Our target is a CdiI immunity protein domain-containing protein: MSQVQRREAVYDLIQLRCPLQEALARLSTFEWPSQEELATAFARDIGHALDEFWAGKISADDLCVWAEELQGREDIALNPEDRDFLADALFQLSTPEICGPADEVALALRVRLT

Our starting binder is a nanobody: EVQLVESGGGLVKPGGSLRLSCAASGFTGEPQVSAWFRQAPGKEREFVSAIFSSGVTLYADSVKGRFTISRDNAKNSLYLQMNSLRAEDTAVYYCAAVLLLSDGGPVYYWGQGTLVTVSS

Predicted complex (target, then binder):
Amino acid sequence: MSQVQRREAVYDLIQLRCPLQEALARLSTFEWPSQEELATAFARDIGHALDEFWAGKISADDLCVWAEELQGREDIALNPEDRDFLADALFQLSTPEICGPADEVALALRVRLT
Amino acid sequence: EVQLVESGGGLVKPGGSLRLSCAASGFTGEPQVSAWFRQAPGKEREFVSAIFSSGVTLYADSVKGRFTISRDNAKNSLYLQMNSLRAEDTAVYYCAAVLLLSDGGPVYYWGQGTLVTVSS
């Protein structure tokens, strides 16, 4: 399959363009991740995911899985201007056992986006 | 010590209105965000509304257009005006505040909750 199709699937995940499980299923059909970074995550992508969580469109568990995927995928780059915020936000969202429940973490992270 | 105390809950018929209040004490500065959450029996706690120190407000989709969050900094009070109430709004409503301390991460404060029952 083409790298264009793969990049679109990566953006489906980053931007939650479709249900999380559908995005993950689509990504599982591609071979071992490329050495190239295909897509870039921005601070606004954190904001969108938090808004989806508060709206009730994704669960706390979904938010955790989403953060784990963005943190772990080699084909996703973190925007250099937001790198420290993105790394910290993704760590906190993916480790509720350390950093606290999603509703508290999401509220505090939203403050930092303003 | 910091305390948040909710009031204004009660029994109301569908279509009615209630105003919730949250009195804050013991804060040495303004919280960066103040919020309302609710929890219905057997359900997970859900976000209702927030107001940031900047004045920006957020609402869950289920309450937009019916609920209004507001704040009186002089009285250290947070309010939730609830109009056009529905049975599904029945829940314990919680006030929350977040302070970002200069030497660490966020500190979260929660009230004890006030019960709102919407019943015909």
């Amino acid at each position: 399959m083409s790298q264009v199709q793969r990049r679109e699937a990566v953006y489906d995940l980053i931007q939650l363009r479709c249900p999380l499980q559908e995005a993950l299923a689509r990504l599982s059909t591609f071979e071992w991740p490329s050495q190239e970074e295909l897509a870039t995550a921005f601070a606004r992508d954190i904001g969108h995911a938090l808004d989806e969580f508060w709206a009730g469109k994704i669960s706390a568990d979904d938010l955790c899985v989403w953060a784990e995927e963005l943190q772990g995928r080699e084909d996703i780059a973190l925007n250099p201007e937001d790198r420290d915020f993105l790394a910290d936000a993704l760590f906190q969202l993916s480790t509720p056992e350390i950093c606290g429940p999603a509703d508290e973490v999401a509220l505090a992270l939203r403050v930092r986006l303003t | 010590e910091v305390q948040l105390v909710e009031s204004g809950g009660g029994l109301v018929k569908p279509g009615g209105s209630l105003r919730l209040s949250c009195a804050a004490s013991g804060f040495t500065g303004e919280p960066q965000v103040s919020a309302w959450f609710r929890q219905a029996p057997g359900k997970e706690r859900e976000f209702v509304s927030a107001i940031f120190s900047s004045g920006v407000t957020l609402y869950a989709d289920s309450v937009k257009g019916r609920f209004t969050i507001s704040r009186d900094n002089a009285k250290n009070s947070l309010y939730l005006q609830m109009n056009s109430l529905r049975a599904e709004d029945t829940a314990v409503y919680y006030c929350a505040a977040v302070l970002l301390l200069s030497d660490g991460g966020p500190v979260y404060y929660w009230g004890q909750g006030t019960l709102v029952t919407v019943s015909s």

Residues are numbered sequentially along each chain, without an antibody numbering scheme. The site is mostly helical. One target helix presents the acidic D103 and E104, a hydrophobic patch of L107, A108 and V111, and the basic R110. Target W54 and A55 lie in a second helical stretch.

The nanobody's three binding loops, the CDRs, cover the hydrophobic patch. Its framework also takes part: R45 forms a salt bridge with target D103, W110 donates a hydrogen bond to target E104, and F47 rests against target W54.

Every structure here is predicted, and every outcome comes from comparing those computed interfaces, with nothing measured. Each mutant is compared with the best design so far, which we call the parent.

## A35V

We begin in CDR1, where binder A35 sits against target L107. Valine adds two methyl groups there.

Here is the call for A35V: predicted binding is down. The mutant cannot be placed on the target with confidence, so we have no new contacts to inspect. Perhaps the space beside L107 is too tight for a branched side chain. We keep alanine.

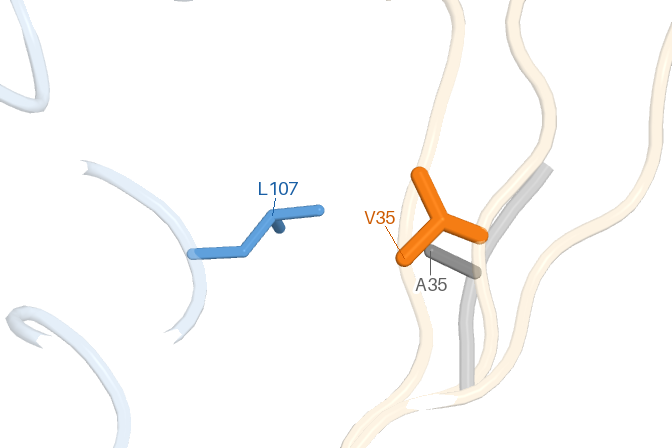
Binder mutation A35V beside target L107, with the old side chain in gray, the new one in orange and the target in blue. Throughout, dashed lines are the polar contacts of just the one model drawn; the text goes by what most predictions agree on, which may be fewer bonds.

## F52D

In CDR2, binder F52 lays its ring against target R110 and V111. This mutant replaces it with a small, negatively charged aspartate.

The F52D mutant is predicted to engage the target less strongly than the parent does. No reliable binding geometry emerges. Aspartate could in principle pair with R110, but that apparently does not make up for losing a broad nonpolar surface. F52 stays.

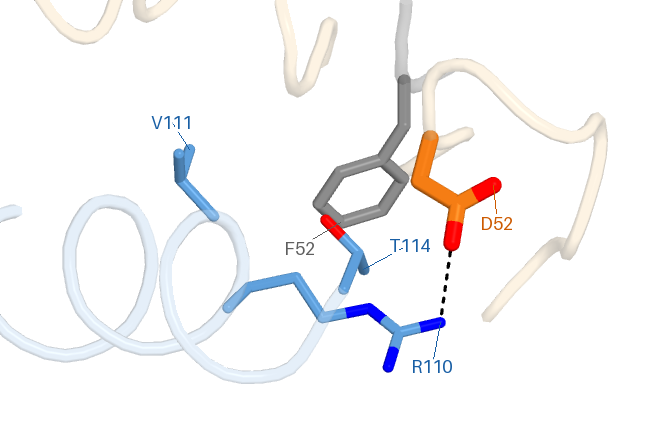
Binder mutation F52D with target R110, V111 and T114.

## F52W

Now the same phenylalanine, next to target R110 and V111, becomes tryptophan, a larger aromatic.

Binding-wise, the F52W mutant is predicted to be impaired. Its position on the target is uncertain. A plausible reading is that aromatic character alone is not enough, and that the double ring needs more room than the site offers. The parent stands.

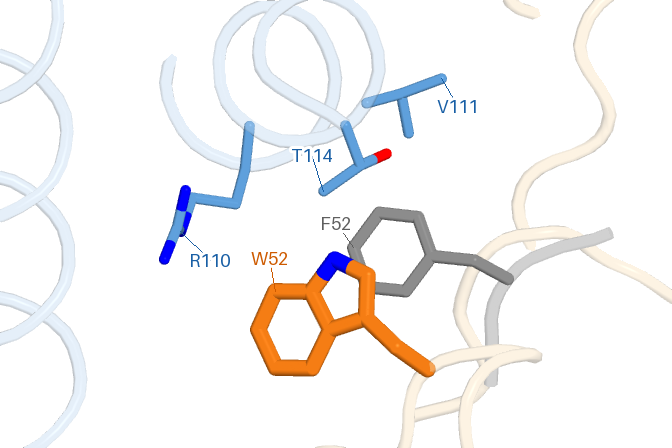
Binder mutation F52W near target R110, V111 and T114.

## F52L

With F52L, the binder ring that meets target R110 and V111 gives way to a branched aliphatic side chain.

The prediction is that this mutant binds less tightly than the parent. Again there is no dependable model of the complex. Taken together, these substitutions suggest that a flat, six-membered ring suits this spot in a way that general hydrophobicity does not. We retain phenylalanine.

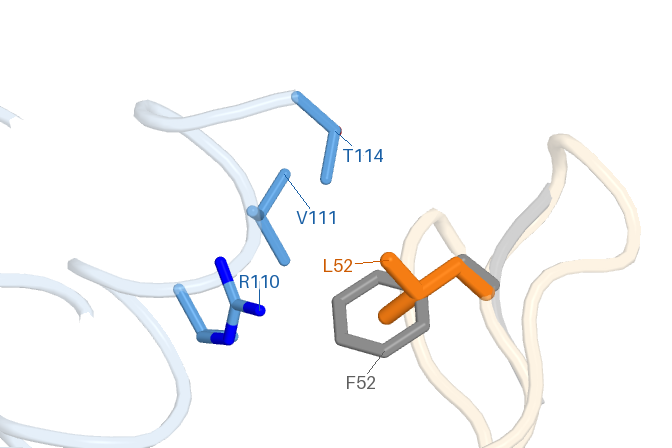
Binder mutation F52L alongside target R110, V111 and T114.

## Y108G

In CDR3, binder Y108 hydrogen-bonds to the backbone of target E104 and leans on both E104 and A108. Glycine removes the side chain.

The computed effect of Y108G on binding is detrimental. The mutant has no well-defined bound arrangement. Tyrosine probably does two jobs here, covering the helix with its ring while anchoring a polar contact, and glycine may also loosen the loop. Y108 stays.

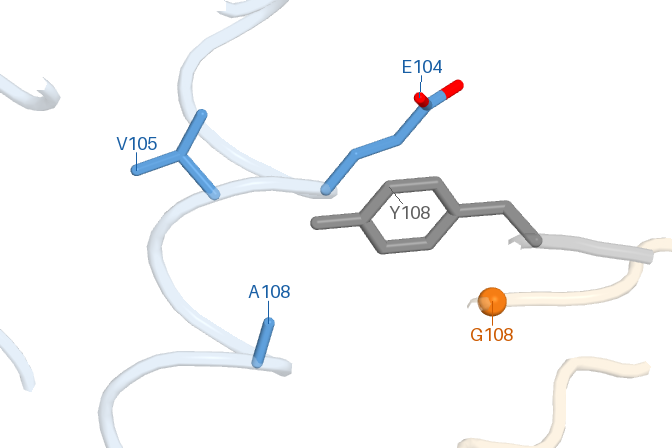
Binder mutation Y108G with target E104, V105 and A108.

## L100I

Also in CDR3, binder L100 touches target V111. Isoleucine has the same size but branches closer to the backbone.

It seems from the prediction that the L100I mutant binds more strongly than the parent. I100 still meets V111, and elsewhere binder D61 gains a backbone-to-backbone hydrogen bond with target A55. The new shape may let the whole nanobody settle a little differently. This mutant becomes the parent.

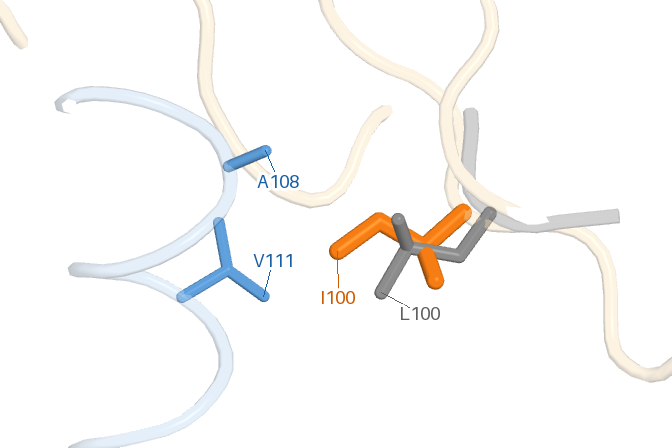
Binder mutation L100I beside target A108 and V111.

## Q32D and F52Y

Here two binder mutations come together. Q32, in CDR1, contacts target V111 and becomes aspartate. F52, against target R110 and V111, becomes tyrosine.

Here is the call for the pair: predicted binding is up. Both positions keep their partners, and Y52 adds a hydrogen bond to the backbone of target L107, while binder V33 loses contact with V111. The new bond could help, as could the shorter, charged side chain at 32, but this mutant cannot separate them. We carry both forward.

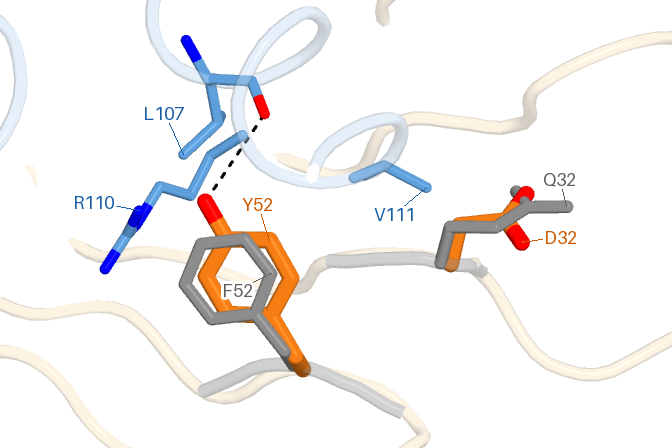
Binder mutations Q32D and F52Y with target L107, R110 and V111.

## V33S and Y52R

Binder V33, in CDR1, now only grazes target L107 and V111, and it becomes serine. Binder Y52, with its hydrogen bond to L107 and its ring against target R110 and V111, becomes arginine.

This double mutant is predicted to engage the target far less strongly than the parent does. It has no trustworthy placement. Arginine would bring positive charge close to R110, and serine would remove nonpolar surface near L107. Either or both could be responsible, and we keep neither.

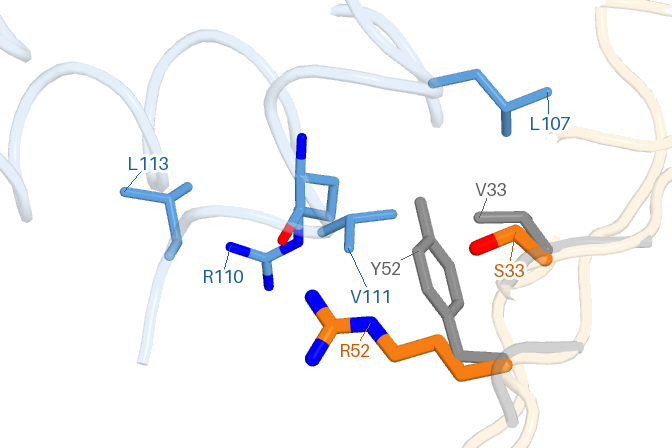
Binder mutations V33S and Y52R laid onto the parent's pose, with target L107, R110, V111 and L113.

## Y52F

This mutant removes the hydroxyl from binder Y52, which bonds to the backbone of target L107 while the ring meets R110 and V111. Binder D32 stays in place.

Binding-wise, the Y52F mutant is essentially unchanged in the prediction. The hydrogen bond goes and the ring contacts remain. Binder V33 regains target V111, and binder F37 loses target W54. So the hydroxyl looks dispensable, which points to Q32D as the source of the earlier gain, although its contacts do not show why. The parent keeps Y52.

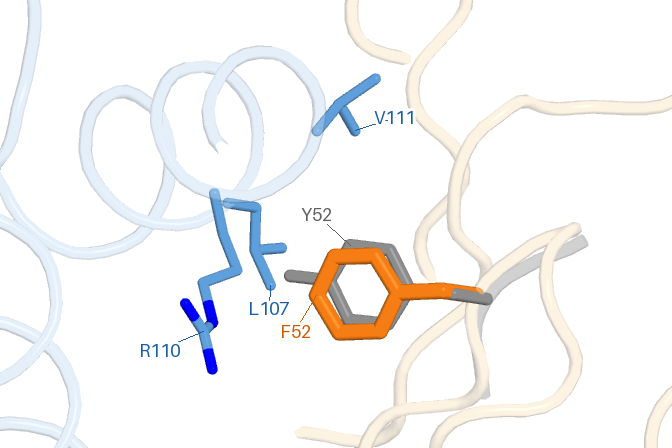
Binder mutation Y52F near target L107, R110 and V111.

## S54D

Binder S54, in CDR2, has no consistent partner on the target. Aspartate puts a negative charge there.

The S54D mutant is expected to bind more tightly than the parent. D54 just brushes target T114, and binder F37 loses its contact with target W54. Those changes hardly explain the gain, but attraction to the positive target R110, which this loop already reaches, is a reasonable guess. S54D joins the parent.

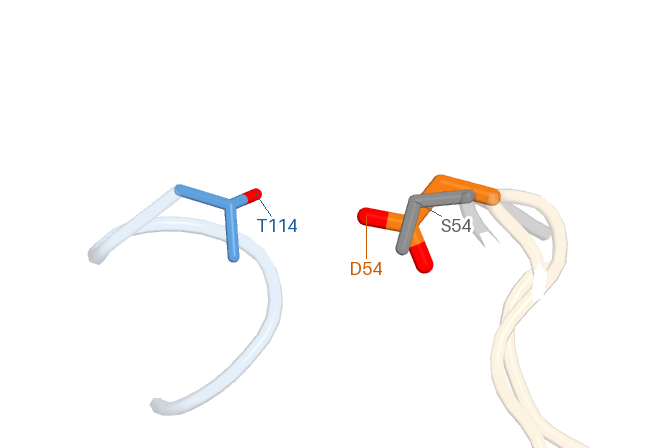
Binder mutation S54D beside target T114.

## Y108G in a new background

We return to binder Y108G, now in a parent carrying D32, Y52, D54 and I100. The tyrosine still bonds to the backbone of target E104 and covers E104 and A108.

The computed effect on binding is strongly detrimental. Once more, no convincing complex results. The gains elsewhere apparently cannot substitute for this tyrosine's hold on the helix, so it stays.

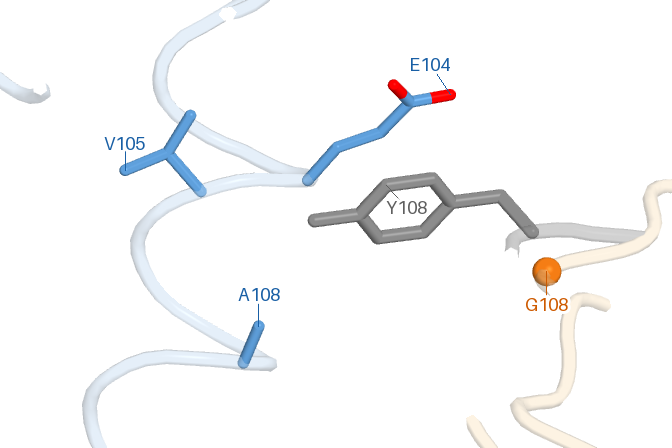
Binder mutation Y108G laid onto the parent's pose, with target E104, V105 and A108.

## Y52F alongside D54

Binder Y52 still bonds to the backbone of target L107 and lies against R110 and V111. It changes to phenylalanine, this time with binder D54 two residues away.

It seems that this mutant, as modelled, binds more strongly than the parent. F52 keeps the ring contacts without the hydrogen bond, and binder A35 loses touch with L107. The contacts offer no clear explanation. Possibly D54 favors a loop position in which the hydroxyl is a burden. Notice that the same mutation was neutral before S54D, so background matters. We carry F52 forward.

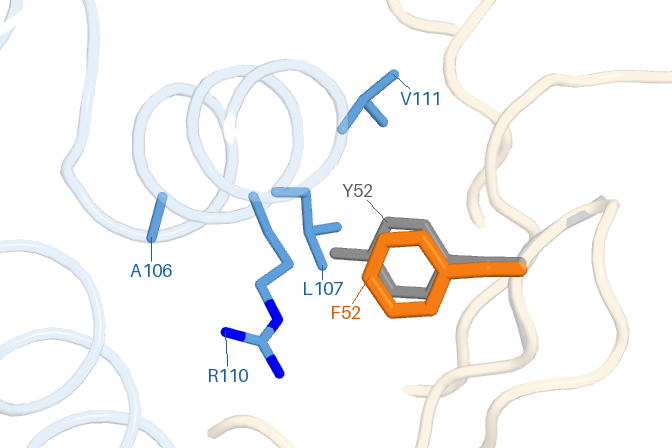
Binder mutation Y52F with target A106, L107, R110 and V111.

## V33M and Y59V

Binder V33, resting on target L107, becomes the longer methionine. In CDR2, binder Y59, which lightly touches target W54, becomes valine.

Here is the call for these two: predicted binding is sharply down. M33 reaches both L107 and target V111, while V59 has no lasting contact. Binder F52 picks up target T114, and binder L58 shifts from target W54 to R110. Meanwhile, binder I100 and W110 lose their packing against target A108 and E104, respectively. This looks like a shift across the interface, though we cannot assign it to either mutation. Both are dropped.

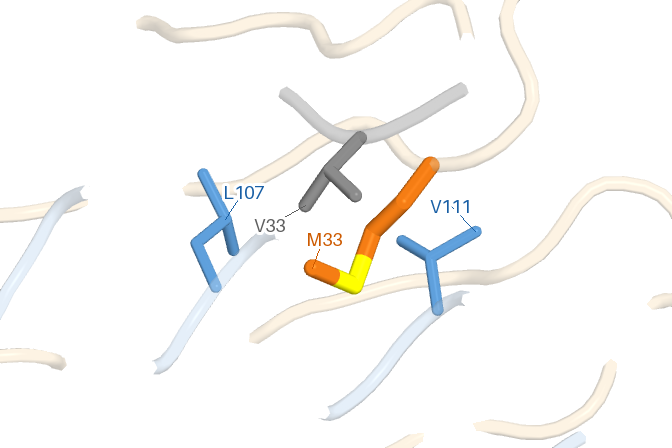
Binder mutation V33M beside target L107 and V111.

## L58V

Binder L58, in CDR2, lies against target W54. Valine is also hydrophobic, but one carbon smaller.

The L58V mutant is predicted to engage the target more strongly than the parent does. V58 keeps the contact, and binder F52 now reaches W54 as well, although binder D61 loses a salt bridge with target K57. The shorter side chain may let CDR2 close more snugly around the tryptophan. This mutant becomes the parent.

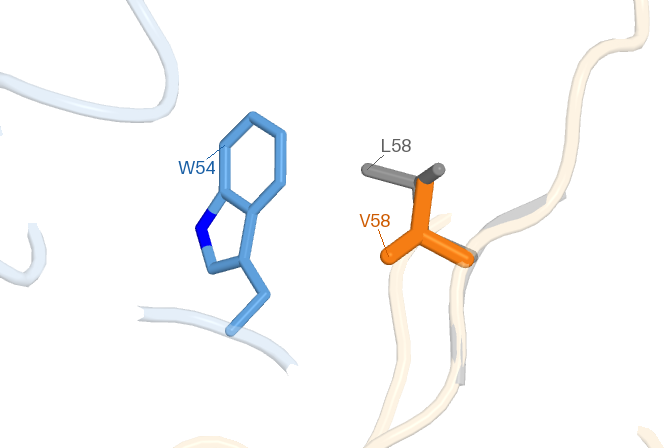
Binder mutation L58V beside target W54.

## V33I

Binder V33 contacts target L107. Isoleucine preserves its branching and adds a single carbon.

Binding-wise, the V33I mutant is predicted to be severely impaired. I33 touches both L107 and target V111, but binder R45 loses its salt bridge to target D103, binder V98 leaves L107, and binder Y108 loses its hydrogen bond to target E104. The extra bulk may act as a wedge, gaining a local contact at the expense of distant ones. That would also fit the methionine-containing mutant. We keep valine.

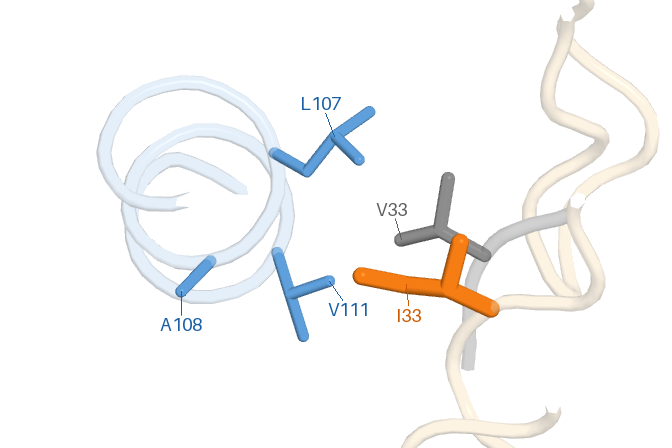
Binder mutation V33I with target L107, A108 and V111.

## V56R

Binder V56, in CDR2, makes glancing contact with target R110. Here it becomes arginine.

The prediction is that the V56R mutant binds far less tightly than the parent. R56 puts its positive charge near R110. Binder F52 loses target W54, while binder A35 regains target L107. Repulsion between the arginines probably disturbs CDR2, and V56 stays.

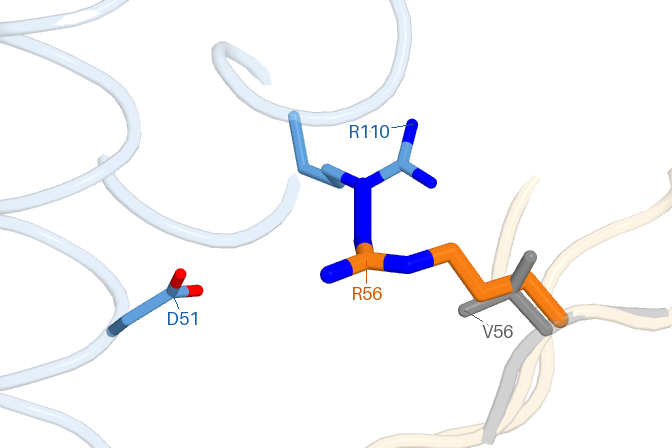
Binder mutation V56R with target D51 and R110.

## What this target wants

The best design in the series carries Q32D, S54D, L58V and L100I: EVQLVESGGGLVKPGGSLRLSCAASGFTGEPDVSAWFRQAPGKEREFVSAIFSDGVTVYADSVKGRFTISRDNAKNSLYLQMNSLRAEDTAVYYCAAVLILSDGGPVYYWGQGTLVTVSS

It is predicted to bind far better than the start, with a confidently modelled interface. In this complex, binder D54 forms a salt bridge with target R110, which supports our guess about charge.

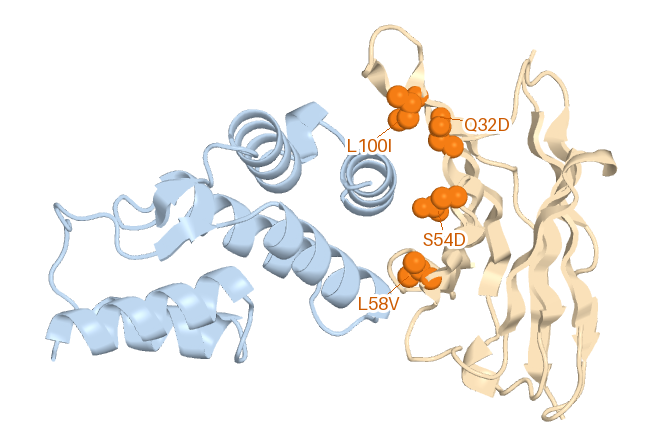
The whole final complex, with the target in pale blue, the binder in pale orange and the side chains that differ from the start as orange spheres.

The predictions favor a closely fitted hydrophobic surface over target L107, A108 and V111. On the binder, that means valine at 33, isoleucine at 100 and phenylalanine at 52, supported by F37, V98 and P106. Aspartate appears preferable to glutamine at binder position 32. Around target W54, they favor a compact valine at binder position 58, alongside the rings of F47 and F52.

Polar contacts border this core. Binder Y108 and W110 hold target E104, binder R45 pairs with target D103, and an acid at binder position 54 complements target R110. The roles of the framework residues, V98 and P106 rest on modelled contacts alone, since none is mutated here.

The predictions argue against positive charge near target R110, removing the binder's tyrosine at 108, and replacing its six-membered ring at 52. They also disfavor extra bulk at binder positions 33 and 35, where the space beside target L107 appears to suit side chains no larger than valine and alanine, respectively.